Interviewer: What is the target, and where does the binder sit on it?

Designer: It is a YfbU family protein from Pseudomonadota. The site consists mostly of loops, with a few helical residues, and the binder is a 66-residue minibinder. All the structures and binding effects discussed here are computed, and none is measured.

Interviewer: The target sequence is: MADEKPKFSRLDRLSLSNQMRILEALYPDEAEGIAVQREAIERGYEILYGWDMDHIYDDDNVMTVDESSEVWDTLDMFDAINRFVSKTEDEEIKNSPFTKFMGYDGNNEGKFMAFTAYTIERLKRFEYVPTLKKNYWNSHMPVRDTYKRMLKEWHKVPRERRFNLTAAEVKAILTAAVHPSNR

The starting binder is: MRLEDLSPAEKIALLARFLREAFGDPEDFDFDFTSRPGFDPDRPEEDEIFGFFYELLEAYLEQLQA

Modelled complex:
């Protein structure tokens, strides 16, 4: 329910109380506010247990392992495509609109976009994947289904060759990006 | 003809056509992107969505004229 509060065991409350005492010592300017929250934890004022949790995302906004793997597979795929594009003379491939990673839609795919930014900017992974716009992860339109079609072709490539694609493999992936109604 | 040579209305129509042909489902993205707050139909090239797809629109226009 919207007003349901988190539940803490007695041991949980001891741990939180100790952590809050540490924070009060480290951040004197915040200590009075933290001490008010600590008292609620120590005395079991359950109505206040959800205090200041807006920065802890609820379950609907977590990135699952499968969703996270999908993003990393997508980035690996674009890295491999662009390694081929950098070496090819094939104008059909070089001129395809689907060779560069576009990010994800901030409006409909927001957690995918945020996880992509975290992966590249904070974890420093996939930094050299060519993107349609540098340092910008919002595609402004849904692209996840497009990537999933491409990934289906990508996963057909034996794992040991995924960094050294053939022209036929790249063309299959890029063709899969085209919406089925336009093929 | 080059993308910068198109009228504002032609640029808008090209973007709408490109998005529909490439990504297919106008209901899954704001096909009526011209109705968004802050969109200026007289200066579509200054819009963030148009700017994001600018290079793809150049390539797309070139393909249409081939």
């Amino acid at each position: 329910m919207a007003d349901e509060k988190p539940k803490f065991s007695r041991l949980d409350r001891l741990s939180l109380s100790n952590q809050m005492r540490i924070l009060e010592a480290l951040y004197p300017d915040e200590a009075e506010g933290i001490a008010v929250q600590r008292e609620a934890i120590e005395r079991g004022y359950e109505i206040l247990y959800g205090w200041d949790m807006d920065h802890i995302y609820d379950d609907d906004n977590v990135m699952t392992v499968d969703e996270s793997s999908e993003v990393w597979d997508t980035l690996d795929m674009f890295d491999a495509i662009n390694r081929f594009v950098s070496k090819t003379e094939d104008e059909e491939i070089k001129n395809s609109p689907f060779t560069k990673f576009m990010g994800y839609d901030g409006n409909n795919e927001g957690k995918f976009m945020a996880f992509t930014a975290y992966t590249i900017e904070r974890l420093k992974r996939f930094e050299y994947v060519p993107t349609l716009k540098k340092n910008y992860w919002n595609s402004h339109m849904p692209v996840r289904d497009t990537y999933k079609r491409m990934l289906k072709e990508w996963h057909k490539v034996p794992r040991e060759r995924r960094f050294n694609l053939t022209a036929a493999e790249v063309k299959a992936i890029l063709t899969a990006a085209v919406h089925p109604s336009n093929r | 003809m080059r993308l910068e040579d198109l009228s504002p209305a032609e640029k808008i129509a090209l973007l709408a056509r490109f998005l529909r042909e490439a990504f297919g489902d106008p209901e899954d993205f704001d096909f009526d992107f011209t109705s968004r707050p802050g969109f200026d139909p007289d200066r579509p090239e200054e819009d963030e969505i148009f700017g994001f797809f600018y290079e793809l629109l150049e390539a797309y226009l070139e393909q249409l004229q081939a």

How do they meet?

Designer: In the binder's first helix, F18, L19, A22 and F23 cover a nonpolar patch formed by target P97, F98, M102 and M141. In the second helix, F52 lies along the target loop from L132 to H140, and L56 spans target P97 and L132.

Interviewer: What does A59N, in the second helix, do?

Designer: Predicted affinity is essentially unchanged, so the starting binder remains the working design. Alanine has no consistent partner here, and asparagine only grazes target N95.

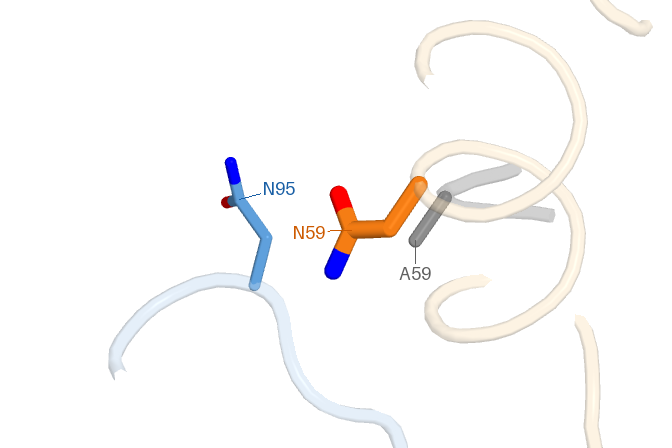
A59N beside target N95, with the old side chain gray, the new one orange and the target blue. In every panel, a dashed line is a polar contact in that particular model; the text counts only contacts that most of the models share.

Interviewer: And A59L, at the same position?

Designer: It is predicted to bind far more tightly and becomes the working design. Leucine reaches target N95, S96, P97 and K100. Elsewhere some contacts go and others appear, including a backbone hydrogen bond between binder E21 and target H179. The benefit may come from how the whole binder settles as well as from local nonpolar packing.

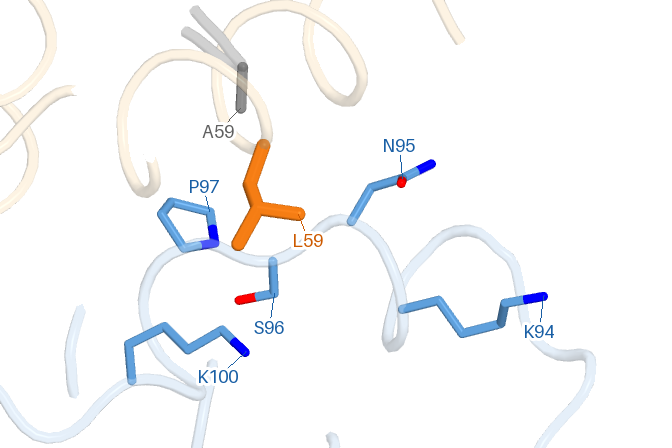
A59L with target K94, N95, S96, P97 and K100.

Interviewer: How does Q63R fare, a helical turn further along?

Designer: Predicted affinity decreases, so glutamine stays. It rests against target N95, whereas arginine merely brushes the stretch from N95 to F98. The longer, charged side chain seems to give up a settled contact without finding another.

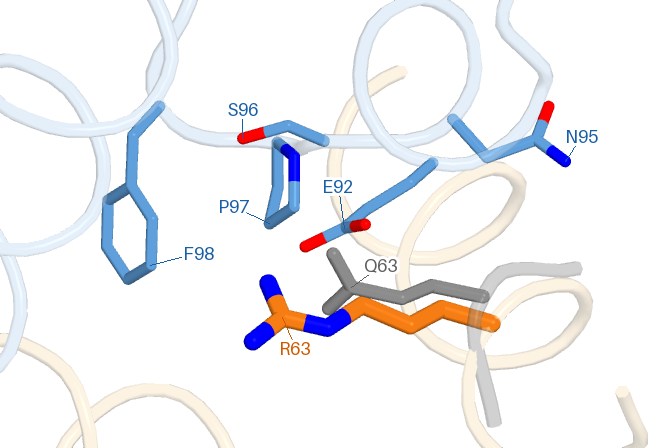
Q63R with target E92, N95, S96, P97 and F98.

Interviewer: What about G24N+L59Y+Q63Y, which alters a loop and the second helix?

Designer: The calculation strongly disfavors this candidate, and it is dropped. No reliable bound arrangement emerges. Two tyrosines might crowd the surface around target N95, or the loop might need its glycine, but the effects cannot be separated.

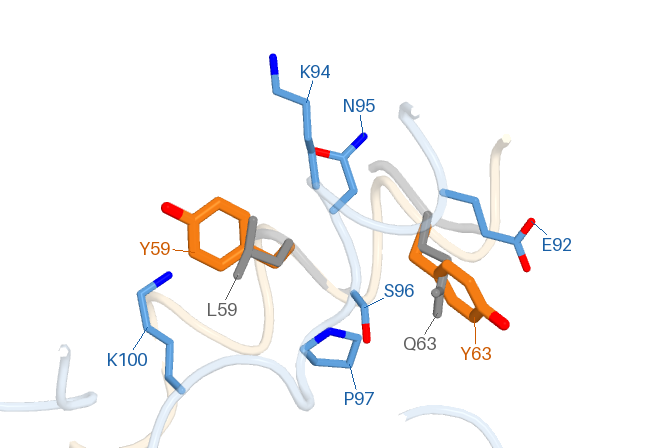
L59Y and Q63Y with target residues including N95, P97 and K100.

Interviewer: What happens with G24Y alone?

Designer: It is expected to reduce affinity sharply, so glycine is kept. Binder G24 follows the first helix and lightly touches target H179, S181 and N182. With tyrosine, the binder cannot be placed with confidence. This turn may need glycine's small size or its unusual backbone freedom.

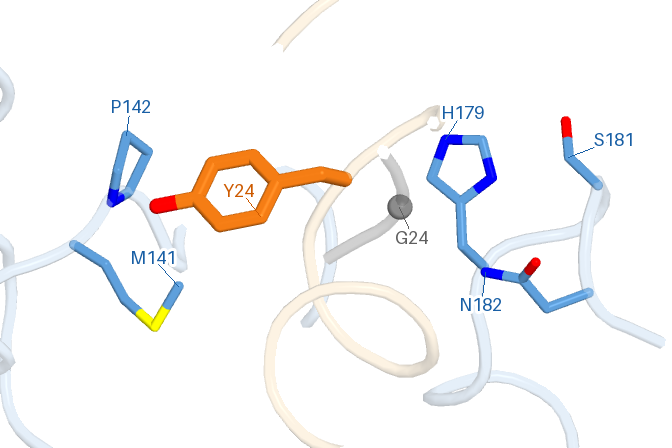
G24Y with target M141, P142, H179, S181 and N182.

Interviewer: And Y60L, in the second helix?

Designer: That candidate is predicted to bind far more weakly and is set aside. Tyrosine lies against target P97, and aromatic rings often pair well with proline. The leucine version has no trustworthy placement, however, so its contacts cannot confirm that explanation.

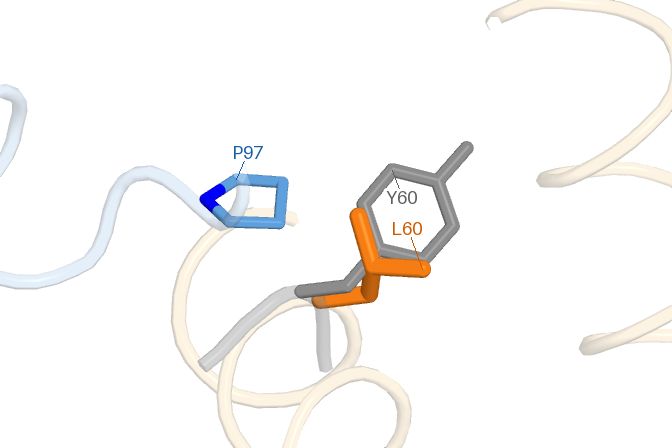
Y60L with target P97.

Interviewer: What does L59Q do?

Designer: It is predicted to destabilize the complex greatly, so leucine stays. Glutamine only skims target N95, leaving S96, P97 and K100, and the hydrogen bond from binder E21 to target H179 disappears. Like asparagine, this polar amide apparently settles poorly here.

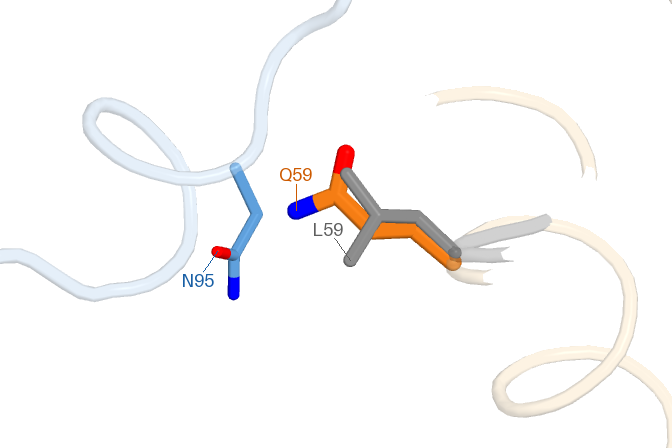
L59Q with target N95, the old binder laid onto the new pose.

Interviewer: How about F18Y+F23M+E62A, across both helices?

Designer: Predicted affinity falls, and none of these is carried forward. Binder Y18 adds target M141 to its partners, and A62 still meets target N95. Binder M23 keeps target M141 and gains P142, but loses M102 and V143. The salt bridge from binder E55 to target K100 also goes. Losing the ring at 23 is one plausible cause, though it is not isolated.

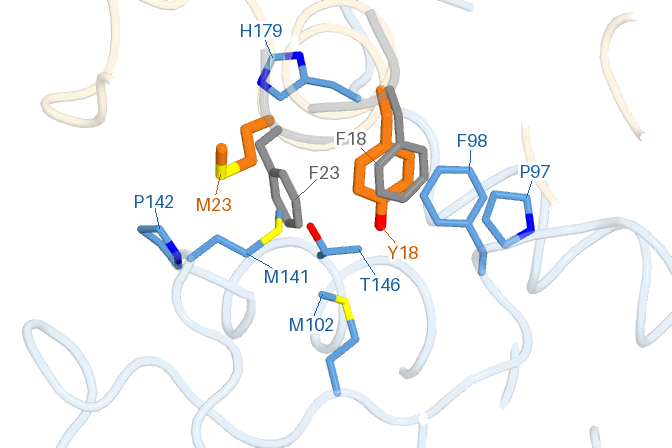
F23M and F18Y with target residues including P97, F98, M102, M141 and P142.

Interviewer: What comes of E21Y, in the first helix?

Designer: It is expected to enhance affinity and joins the working design. Glutamate makes only hydrogen bonds involving backbone, with target H179 and N182. Tyrosine keeps these and lays its ring against target F98, V178 and N182, probably burying surface that glutamate leaves unused.

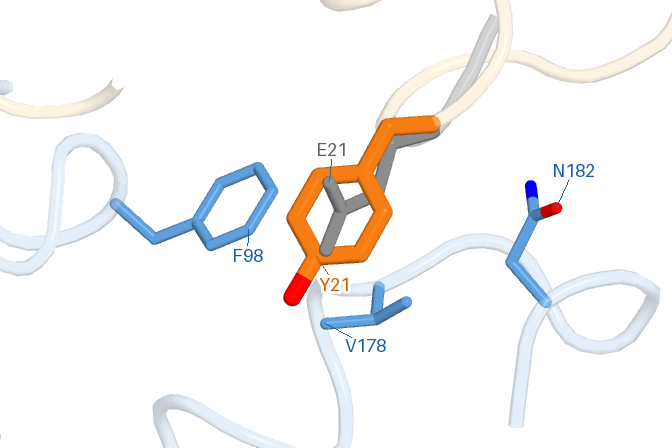
E21Y with target F98, V178 and N182.

Interviewer: What if L59A now restores the original alanine?

Designer: Predicted affinity hardly moves, and the working design keeps leucine. Alanine holds only target P97, while binder F52 picks up target K133. The contacts do not explain why leucine matters so much less now. Perhaps binder Y21 helps hold an arrangement that previously depended on it.

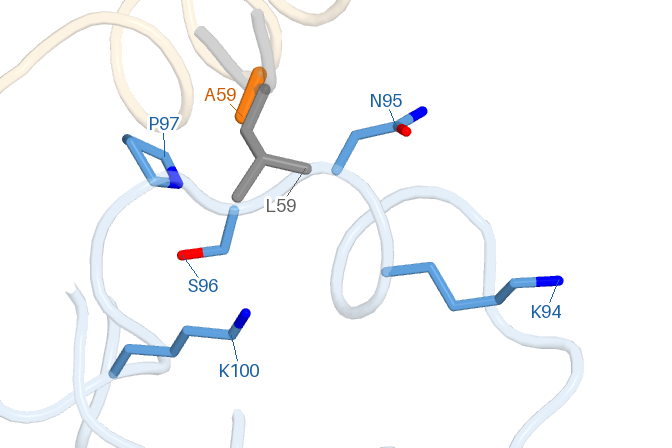
L59A with target K94, N95, S96, P97 and K100.

Interviewer: And F18L, in the first helix?

Designer: Predicted affinity drops steeply, so phenylalanine remains. Leucine retains target P97 but loses F98, and binder F52 loses target Y136. Both side chains are hydrophobic, which suggests that the ring's reach and shape matter here.

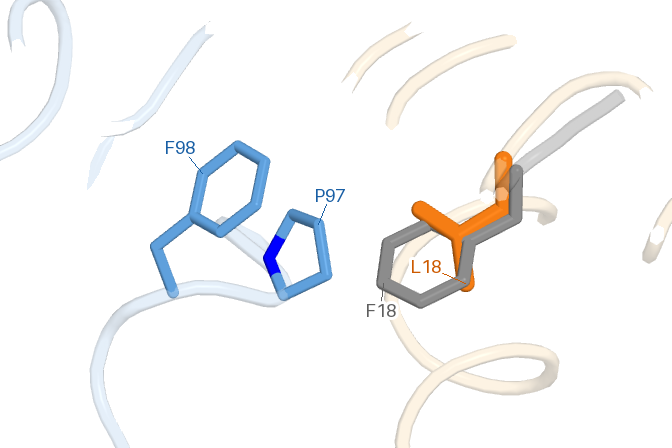
F18L with target P97 and F98.

Interviewer: How does R20E+F23P+E62L compare?

Designer: It is strongly disfavored by the calculation and discarded. Binder positions 20 and 62 keep their contacts with target N182 and N95, respectively. Proline at 23 touches target M141 but no longer M102 or V143. It lacks a backbone amide hydrogen and may also distort the helix end, although the other changes could contribute.

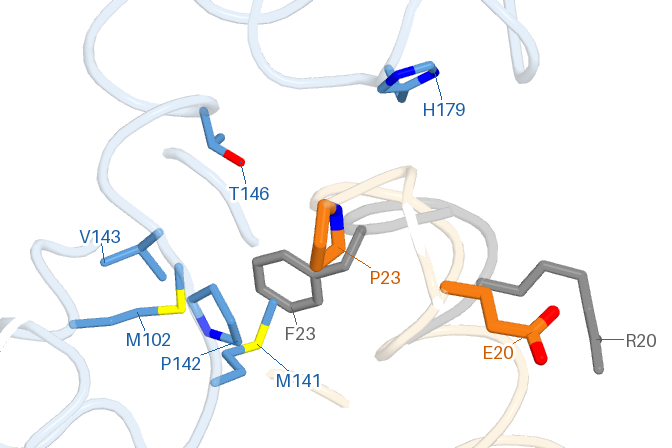
F23P and R20E with target M102, M141, P142, V143, T146 and H179.

Interviewer: What about E55S, in the second helix?

Designer: The calculation shows no clear preference, so glutamate stays. Serine gives up the salt bridge to target K100 and the packing against L132, only just reaching either. The bridge may be worth little, as often happens when water competes for the charges.

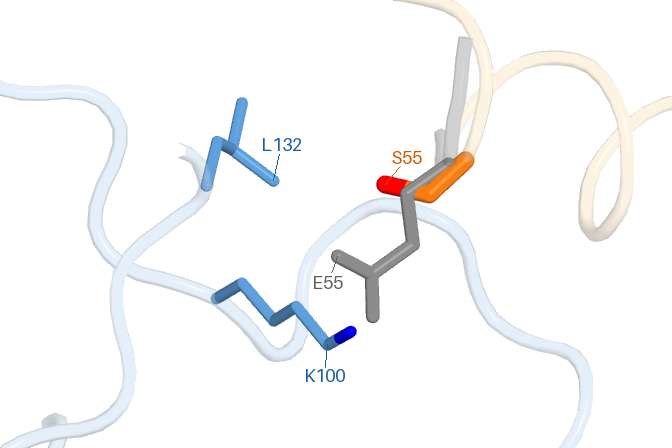
E55S with target K100 and L132.

Interviewer: What is the result for R20E+F23R+Y60R?

Designer: Much weaker binding is predicted, and the working design stands. The binder's placement becomes uncertain. Arginines replace rings that cover target M102, M141, V143 and P97, and burying charge on such nonpolar surfaces is probably costly, but no single change can be blamed.

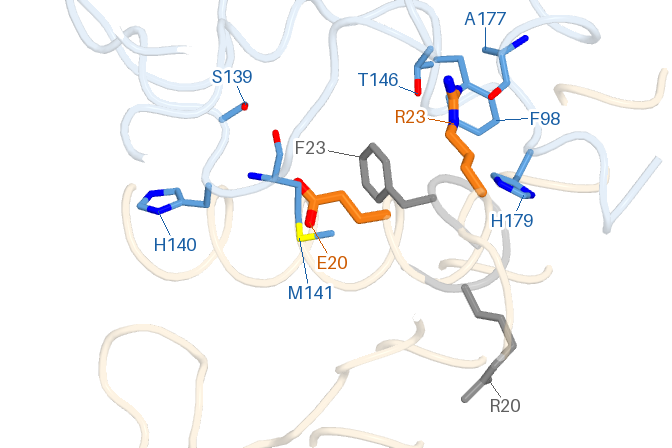
F23R and R20E laid onto the earlier design's pose, with target residues including F98, M141 and H179.

Interviewer: And R20P+I49T+E55K?

Designer: This candidate is predicted to destabilize the complex severely and is not kept. Without a dependable structure, the reasons are conjecture. Proline could disrupt the first helix near target N182, threonine offers target H140 less nonpolar surface than isoleucine, and lysine could repel target K100.

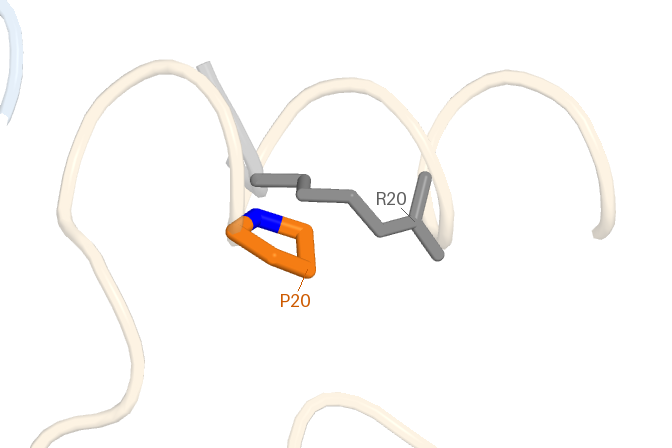
R20P, with no target residue near enough to be drawn.

Interviewer: What does F29Y+F53Y+E62R do, in the loop and second helix?

Designer: Predicted affinity increases, and all three enter the working design. Binder Y29 extends from target M141 to P142. Binder Y53 keeps target M141, adds M102 and L132, and hydrogen bonds to the backbone of S139. Binder R62 hydrogen bonds to target N95, where glutamate simply rested. Tyrosine at 53 seems well suited, preserving a ring while adding a polar anchor, but the credit belongs to the set.

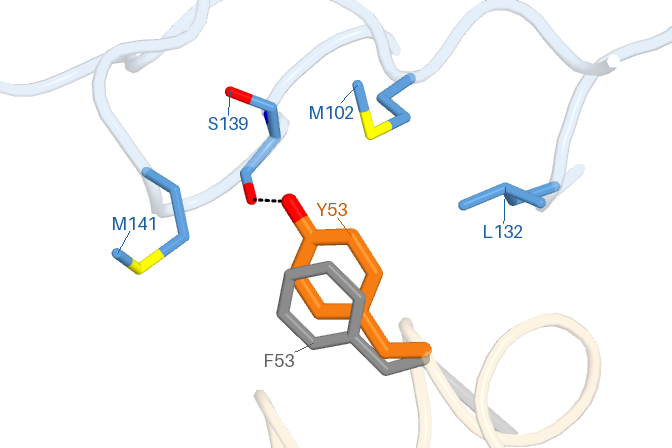
F53Y with target M102, L132, S139 and M141.

Interviewer: How does Y21L+E45D+L56Q fare?

Designer: It is expected to reduce affinity, so it is passed over. Binder L21 keeps the same partners as tyrosine, target F98, V178, H179 and N182. Binder loop position 45 has no lasting contact either way. In the second helix, Q56 keeps target P97 and L132 but loses M102.

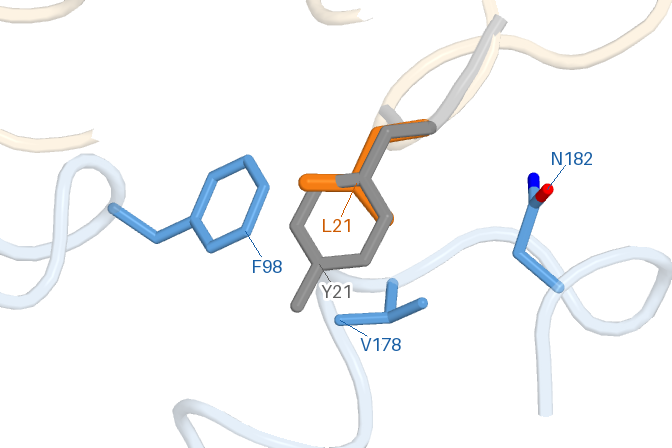
Y21L with target F98, V178 and N182.

Interviewer: And L56Q by itself?

Designer: It is predicted to bind about as tightly, and leucine is retained. Contact with target M102 is again lost, as is that between binder Y60 and target P97, at no evident cost. The previous decline therefore probably involves Y21L, E45D or the combination. Y21L is the likelier cause, since it sits at the interface and leucine offers less surface than tyrosine.

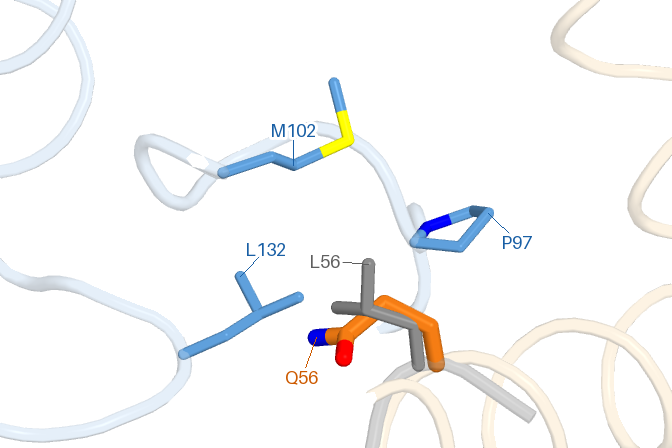
L56Q with target P97, M102 and L132.

Interviewer: Which design comes out best overall?

Designer: The one carrying E21Y+F29Y+F53Y+A59L+E62R. It is predicted to bind far more tightly than the start, with a confidently modelled interface.

Its sequence is: MRLEDLSPAEKIALLARFLRYAFGDPEDYDFDFTSRPGFDPDRPEEDEIFGFYYELLELYLRQLQA

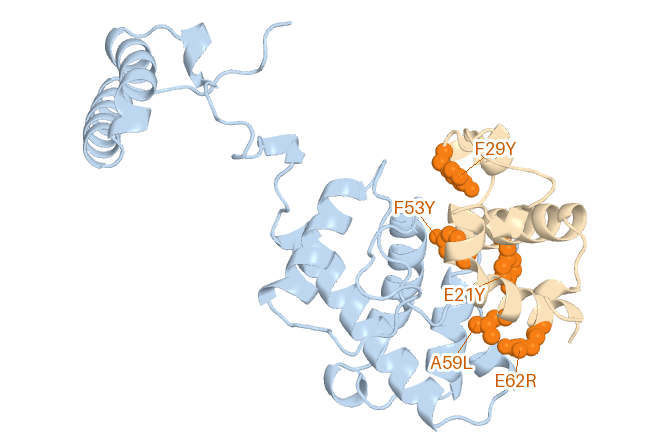
The whole final complex, with the target pale blue, the binder pale orange and side chains that differ from the start as orange spheres.

Interviewer: What does this target want from a binder?

Designer: The predictions favor aromatic rings on its nonpolar patches: binder F18 by target P97 and F98, binder Y21 against target F98 and V178, and binder Y60 near target P97. Binder F23 on target M102, M141 and V143 fits that pattern, though the evidence comes from combined changes. Binder F52 lies along the target loop from L132 to H140, but is never varied.

As a group, binder Y29, Y53 and R62 are also favored, adding packing and hydrogen bonds to target S139 and N95. At binder position 59, the predictions favor leucine over a polar amide, although alanine does about as well once Y21 is present. Position 55 tolerates serine, and 56 tolerates glutamine.

Interviewer: And what should be avoided?

Designer: The predictions argue against replacing the rings at binder positions 18 and 60 with leucine, enlarging G24, or putting arginine at 63. Combinations that bring proline into the first helix or charge onto the nonpolar patches are also strongly disfavored.